A binder for this site has to cover a surface where small apolar patches lie among acidic side chains. Shielding the apolar groups from water is generally favorable, but burying a charge or a backbone polar group without a partner is costly. The target is an Lrp/AsnC ligand binding domain-containing protein from unclassified Roseovarius, and the site runs from a helix through a short loop into a strand.

The target sequence is: MRPVFINIRCKPGTSYKVAEEIALREIHSELYSTSGPFDLLLKLYVPEGEDIGKFINDQLLDISGIERTETTLTFKAF

The starting binder is a nanobody of 114 residues: QVQLVESGGGLVQAEGSLRLSCLVSGDISFYFYMGWYRQAPGKQREFVARIRSSGEIDYADSVRGRFTISKDNSKKTLYLQMGSLQPEDTAVYYCRLASNRGYWGQGTQVTVSS

Predicted starting complex, target first:
Amino acid sequence: MRPVFINIRCKPGTSYKVAEEIALREIHSELYSTSGPFDLLLKLYVPEGEDIGKFINDQLLDISGIERTETTLTFKAF
Amino acid sequence: QVQLVESGGGLVQAEGSLRLSCLVSGDISFYFYMGWYRQAPGKQREFVARIRSSGEIDYADSVRGRFTISKDNSKKTLYLQMGSLQPEDTAVYYCRLASNRGYWGQGTQVTVSS
Repeated sequence: MRPVFINIRCKPGTSYKVAEEIALREIHSELYSTSGPFDLLLKLYVPEGEDIGKFINDQLLDISGIERTETTLTFKAF
Repeated sequence: QVQLVESGGGLVQAEGSLRLSCLVSGDISFYFYMGWYRQAPGKQREFVARIRSSGEIDYADSVRGRFTISKDNSKKTLYLQMGSLQPEDTAVYYCRLASNRGYWGQGTQVTVSS
């Protein structure tokens, strides 16, 4: 299984609340706050056979404070 | 590196009590919550109780009123006081610390006999 990385842009003042909710849902393999155009970087693994886009959307469904996400798929782990 | 070591499991009769401990070692600058999970044979691991960094405590409905989670920051130890134990509480109990990653202990067996 390859990891998927998701950049998350949060409403001002909500990034810690969003991060806590991700942790409570046990979604993340790793989770970081970041500088630049996004607020959080989320690493997770998509189970074999799942629709990647649907799985990610379902995992983040109804988390208050998320404005947008950008997903990066991975191909090779060095 | 963060390590979690559970202790206090064992065999106990129904309606009995046990106190589980989880010793946290390593460098921890931040966490979202610490908690207890359990896994019975052939079942998925399930949430039992947690203390969030805010101090807020959550319990699974199946243990509310019977189990009490607490922590001692000076000893770096998380506790689960389990009372009114029933055979359905038989499981391996795992300590979890949720920070930028999720950390798990190796588990301690709790067996409740009738």

All structures and binding effects described here are predicted by computation, and none has been measured in a laboratory. Residues are numbered sequentially along each chain, not by an antibody scheme.

In the starting model, the nanobody's CDR1 and CDR2 loops face the target helix, its framework Tyr37 hydrogen bonds to target Glu26, and its CDR3 runs along the target's loop and strand. Each variant makes one replacement in the current lead, which at first is this starting design.

Phe32Pro changes a CDR1 residue whose ring rests on Ala19, Glu20 and Ala23 of the target helix and Leu31 of the target strand. The variant comes out far behind in the prediction, and no reliable binding arrangement emerges. Proline probably cannot span helix and strand as the ring does, and it may also distort the loop.

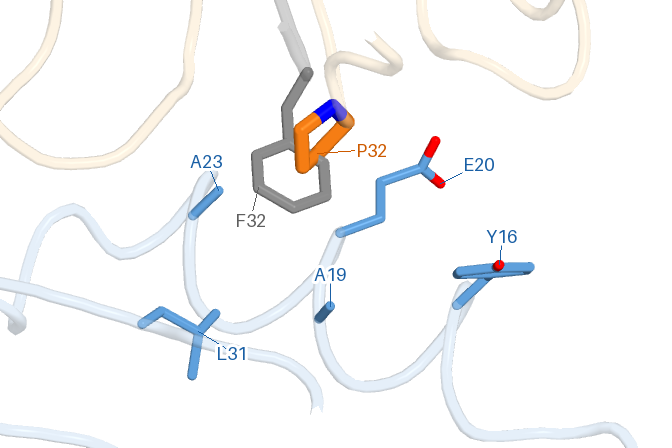
Phe32Pro is shown with the old side chain in gray, the new one in orange, and target Tyr16, Ala19, Glu20, Ala23 and Leu31 in blue. These views use one predicted model apiece and draw its polar contacts as dashes; a bond that most other predictions lack is treated as absent in the text.

In CDR2, Arg50Phe replaces an arginine that lies against target Leu24. The prediction puts this variant far behind, with its position on the target uncertain. Although phenylalanine seems a natural partner for leucine, a rigid ring may not fit where arginine's long, flexible chain does.

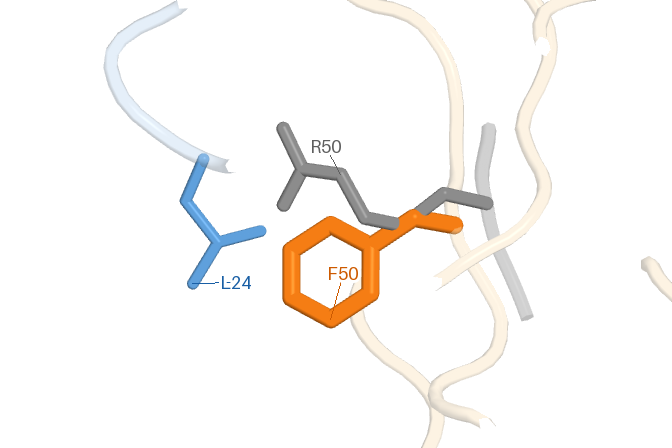
Arg50Phe is shown beside target Leu24.

Asn100Ile alters a CDR3 residue that touches target Tyr32 and uses its backbone to hydrogen bond with target His28 and the backbone of Leu31. It comes out behind in the prediction. Isoleucine keeps all of these contacts, so they do not explain the loss.

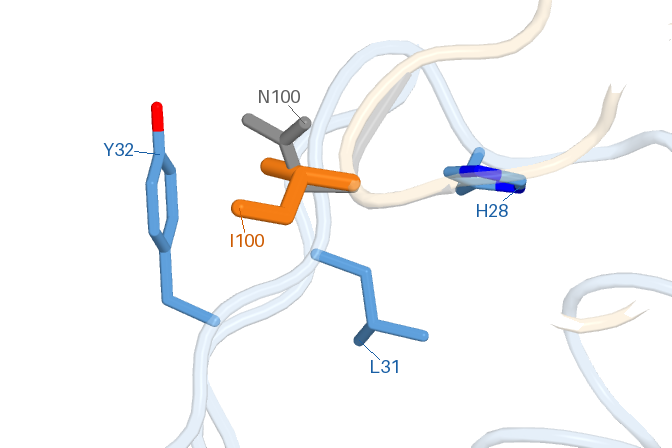
Asn100Ile is shown with target His28, Leu31 and Tyr32.

Phe32Leu puts an aliphatic side chain in place of the ring that covers target Ala19, Glu20, Ala23 and Leu31. In the prediction it falls far behind, and the complex cannot be modelled with confidence. Hydrophobicity alone appears insufficient here, with the ring's size and flat shape likely to matter too.

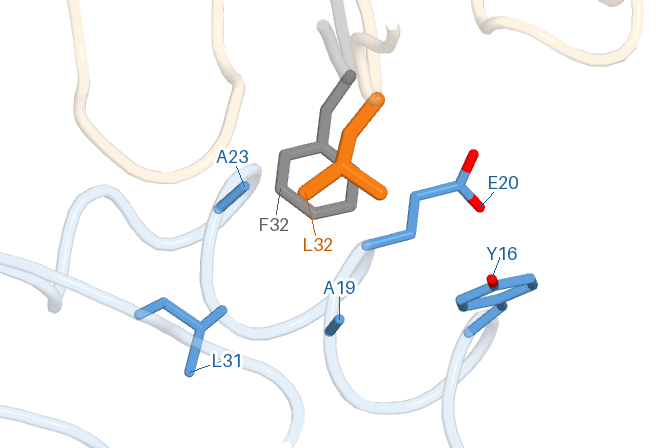
Phe32Leu is shown among target Tyr16, Ala19, Glu20, Ala23 and Leu31.

Binder Arg101 leans on Glu30 of the target strand and forms a salt bridge with it. With Arg101Ser, the design comes out behind in the prediction. Serine only grazes target His28, Ser29 and Glu30, and binder Asn100 loses its backbone hydrogen bond to His28. The short, neutral side chain probably leaves this stretch of CDR3 less well seated.

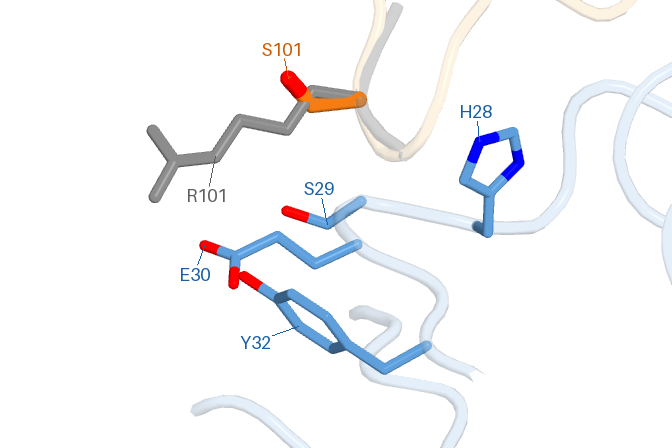
Arg101Ser is shown with target His28, Ser29, Glu30 and Tyr32.

Arg52Trp replaces a CDR2 arginine that makes only glancing contact with target Glu20 and Leu24. The variant lands far behind in the prediction, without a dependable placement on the target. Even a lightly engaged position may lack room for a bulky indole.

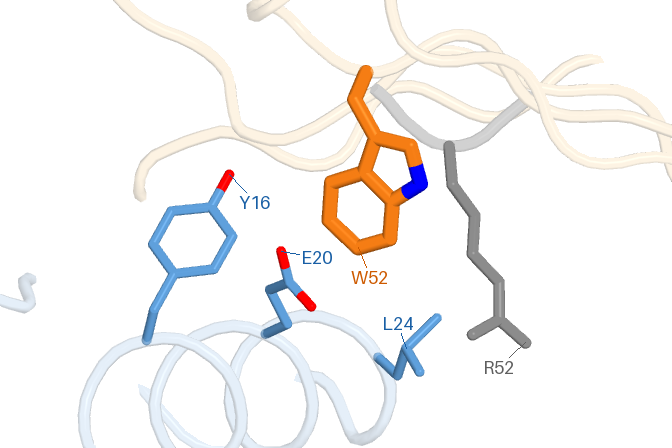
Arg52Trp is shown near target Tyr16, Glu20 and Leu24.

Gly102Tyr adds a side chain in CDR3, where glycine scarcely reaches target His28 and Ser29. This variant comes out far ahead in the prediction and becomes the current lead. The tyrosine lies against target Ala23, Glu26 and His28, and it hydrogen bonds to His28 and to the backbone of Ala23, Glu26 and Ile27. Binder Arg96 also gains a salt bridge to target Glu26. Helix ends often expose backbone groups that lack partners, and tyrosine probably suits this helix-to-loop junction because its ring fills space while its hydroxyl can both donate and accept hydrogen bonds.

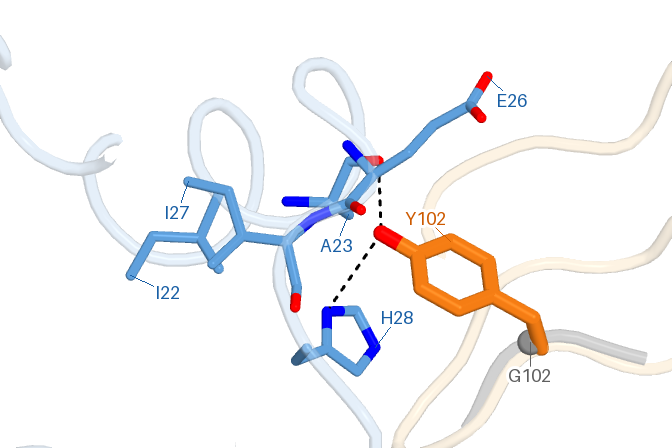
Gly102Tyr is shown with target Ile22, Ala23, Glu26, Ile27 and His28.

With Tyr102 carried forward, Phe32Arg exchanges the ring on target Ala19, Glu20, Ala23 and Leu31 for a charged chain. The prediction leaves it far behind the current lead and offers no trustworthy arrangement of the complex. Any attraction to Glu20 seems unable to repay the cost of putting a charge on a mostly apolar patch.

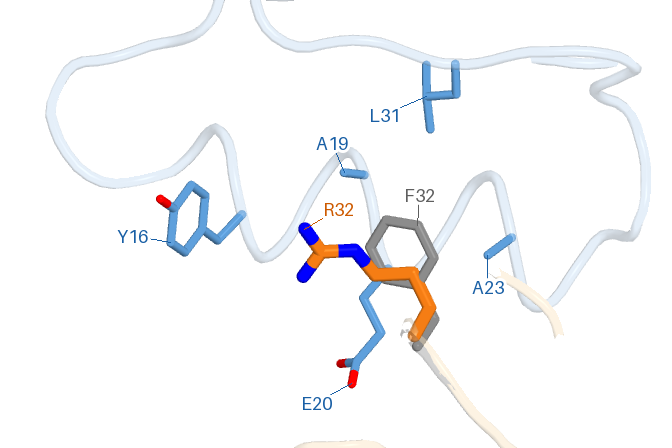
Phe32Arg is shown among target Tyr16, Ala19, Glu20, Ala23 and Leu31.

Phe32Tyr adds a hydroxyl to the same ring, on the same patch of helix and strand. This variant comes out behind in the prediction. Tyrosine keeps the old contacts and reaches target Tyr16, while binder Asn100 gains packing and a hydrogen bond with the target's own Tyr32. The added contacts do not account for the result, though the hydroxyl may be costly to bury.

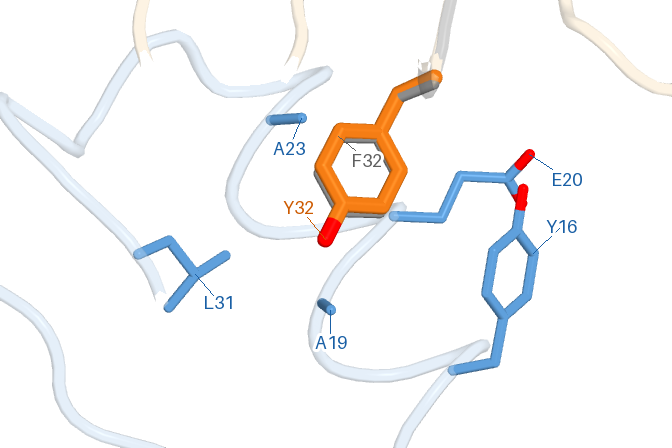
Binder Phe32Tyr is shown with target Tyr16, Ala19, Glu20, Ala23 and Leu31.

Arg50Val shortens the side chain that meets target Leu24, and the variant trails far behind in the prediction. Valine makes no consistent contact with the target, and binder Tyr37 no longer rests against target Glu26, although binder Asn100 gains contacts with target Tyr32. Position 50 seems to need reach, perhaps also to support its neighbors.

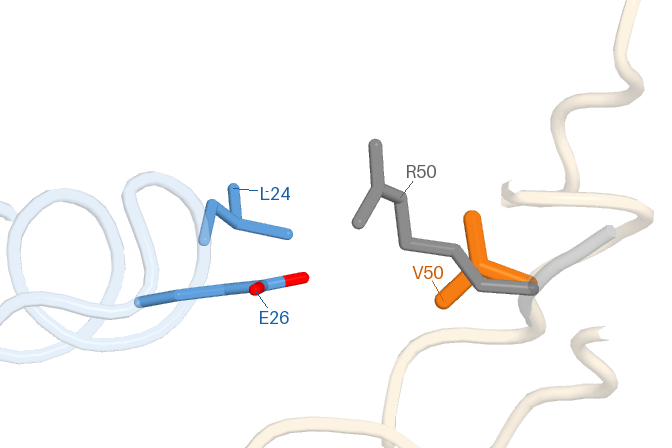
Arg50Val is shown with target Leu24 and Glu26.

Asn100Phe changes a residue that, in the current lead, holds target His28 and Leu31 through backbone hydrogen bonds. The two designs come out about level in the prediction, and asparagine stays. Phenylalanine keeps those bonds and settles against target Glu30 and Tyr32. However, binder Arg101 loses its packing and salt bridge with Glu30, and binder Tyr102 loses its bond to target Ile27, so gains and losses plausibly cancel.

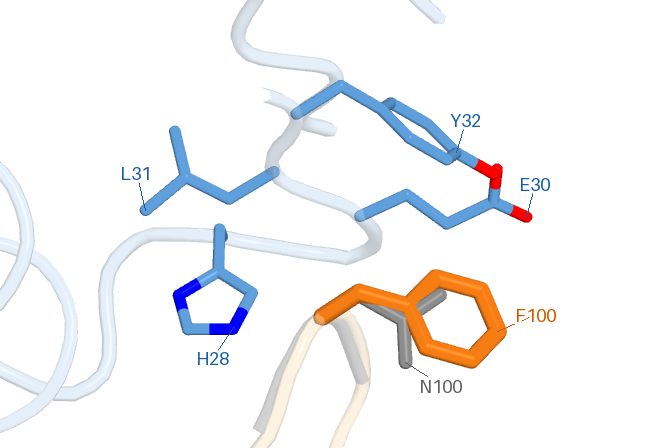
Asn100Phe is shown with target His28, Glu30, Leu31 and Tyr32.

Ser99Gly removes the side chain from a CDR3 residue whose backbone hydrogen bonds to target His28. The prediction is essentially a tie, and the current lead stands. Glycine makes the same bond, which suggests that the serine hydroxyl contributes little.

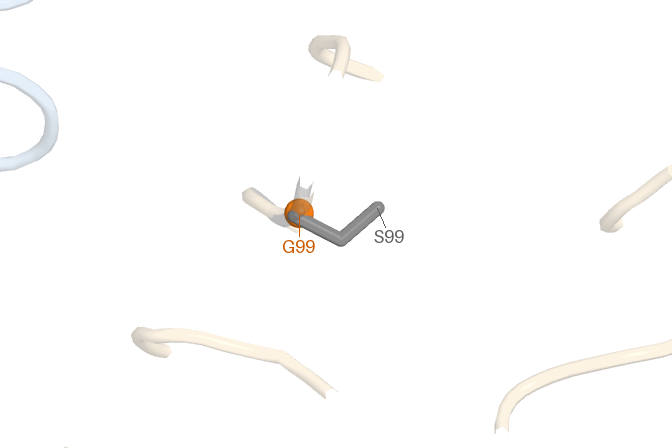
Ser99Gly is shown with no target residue close enough to be drawn.

Arg50Gly takes away the whole side chain that lies on target Leu24. It comes out far behind in the prediction. Glycine has no lasting contact with the target, binder Tyr37 loses its packing against Glu26, and binder Arg52 gives up a contact with Leu24 while gaining a salt bridge to target Glu20. Taken with the phenylalanine and valine variants, this suggests that Arg50 helps organize the surrounding interface.

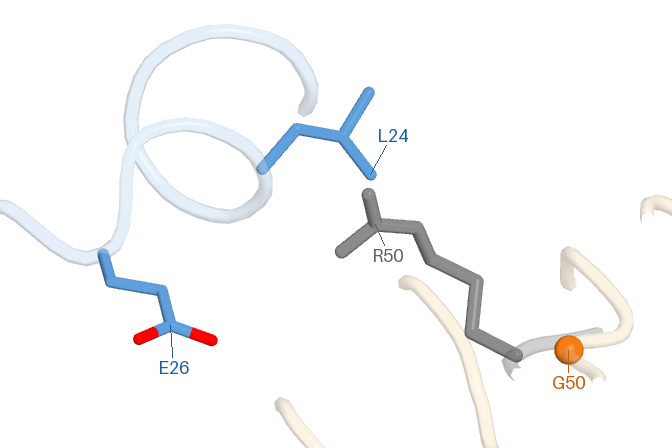
Arg50Gly is shown with target Leu24 and Glu26.

At the base of CDR3, Arg96Lys replaces an arginine that both touches target Glu26 and forms a salt bridge with it. The prediction places this variant ahead, making it the current lead. Lysine keeps the salt bridge, though neither it nor binder Tyr37 packs against Glu26, and binder Tyr33 gains a hydrogen bond to the backbone of target Ala23. The smaller charged group may let nearby residues settle more favorably.

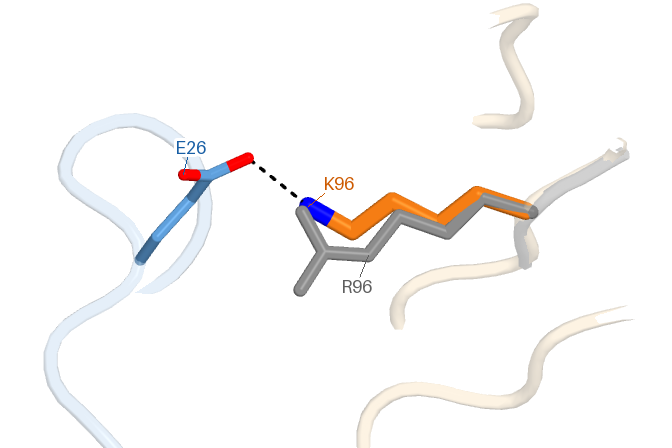
Arg96Lys is shown beside target Glu26.

In the design carrying Lys96 and Tyr102, Ser99Asp introduces an acid at the residue whose backbone bonds to target His28. The variant comes out far behind in the prediction. That bond survives, so the contacts give no explanation. One possibility is repulsion from a site that already carries the negative charges of Glu26 and Glu30.

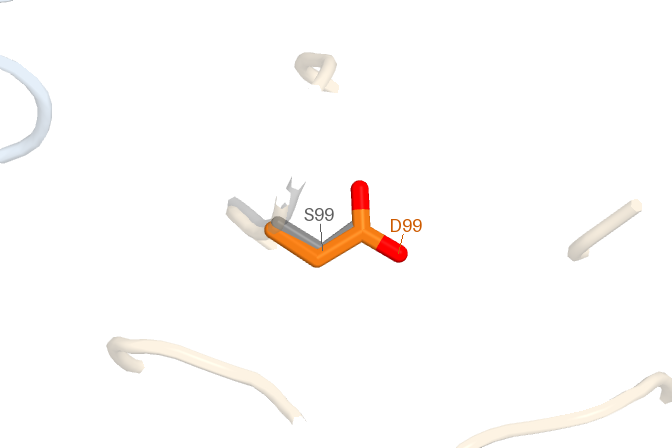
Ser99Asp is shown with no target residue near enough to appear.

Lys96Ser puts a small, neutral residue in place of the lysine paired with target Glu26. In the prediction, it drops behind the current lead. Serine does not steadily engage the target, and binder Tyr33 loses its bond to target Ala23, although binder Tyr37 regains its packing against Glu26. A positive charge within reach of this glutamate appears useful.

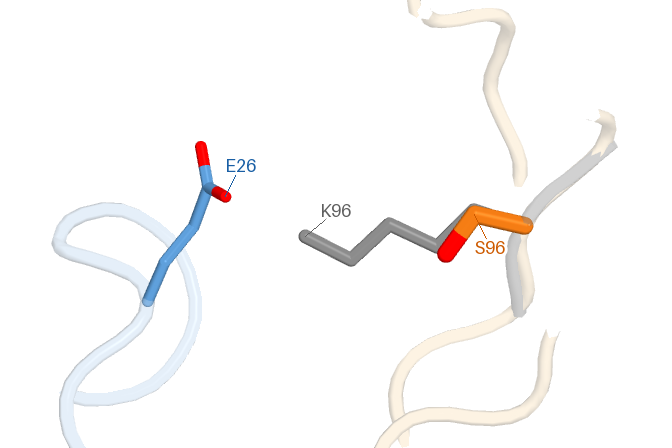
Lys96Ser is shown beside target Glu26.

Arg52Tyr replaces an arginine that now forms a salt bridge with target Glu20 and lies against Leu24. This variant comes out behind in the prediction. Tyrosine touches both target residues but cannot supply the charge pair, which is the likely cost.

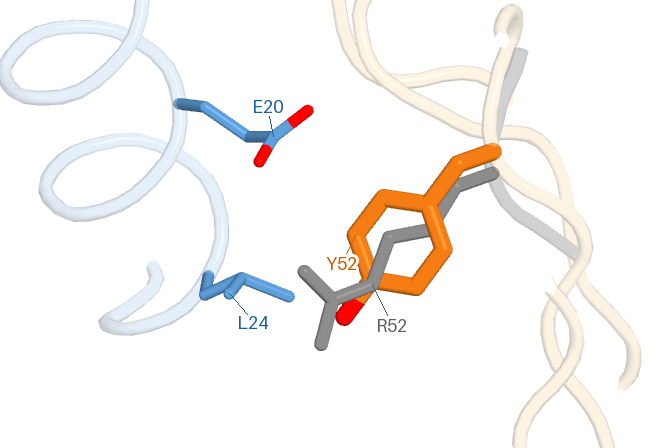
Arg52Tyr is shown with target Glu20 and Leu24.

Ser99Ala removes just the hydroxyl from the serine whose backbone bonds to target His28. It comes out roughly even in the prediction and is not carried forward. The bond persists, as with glycine, so a small, uncharged residue seems to be enough here.

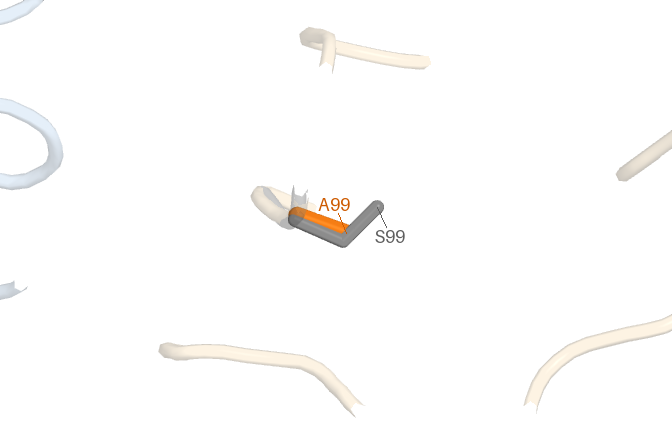
Ser99Ala is shown with no target residue within drawing distance.

The best design overall combines Gly102Tyr and Arg96Lys. It comes out far ahead of the starting nanobody in the prediction, and its interface is modelled with confidence.

Its sequence is: QVQLVESGGGLVQAEGSLRLSCLVSGDISFYFYMGWYRQAPGKQREFVARIRSSGEIDYADSVRGRFTISKDNSKKTLYLQMGSLQPEDTAVYYCKLASNRYYWGQGTQVTVSS

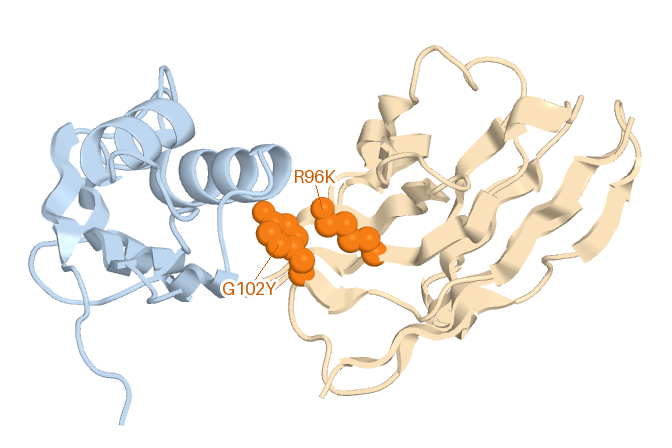
The whole final complex is shown with the target in pale blue, the binder in pale orange, and the side chains from Arg96Lys and Gly102Tyr as orange spheres.

Against this target, the predictions favor an interface built on two aromatic binder residues: phenylalanine at 32, covering the apolar patch between helix and strand, and tyrosine at 102, bonding to the target backbone where the helix turns into the loop. Around them they favor long, positively charged side chains, with binder Arg50 on target Leu24, Arg52 at target Glu20, Arg101 near target Glu30, and lysine in preference to arginine at 96, opposite target Glu26. Binder Phe30, Tyr33 and Tyr37 also contact the target in the model, but no variant tests them.

Binder positions 99 and 100 engage mainly through their backbones. The predictions accept a small, neutral residue at 99 and asparagine or phenylalanine at 100, but disfavor aspartate at 99 and isoleucine at 100. They also argue against even conservative replacements of Phe32, against aromatic rings at 50 or 52, and against short, neutral side chains at 50, 96 or 101.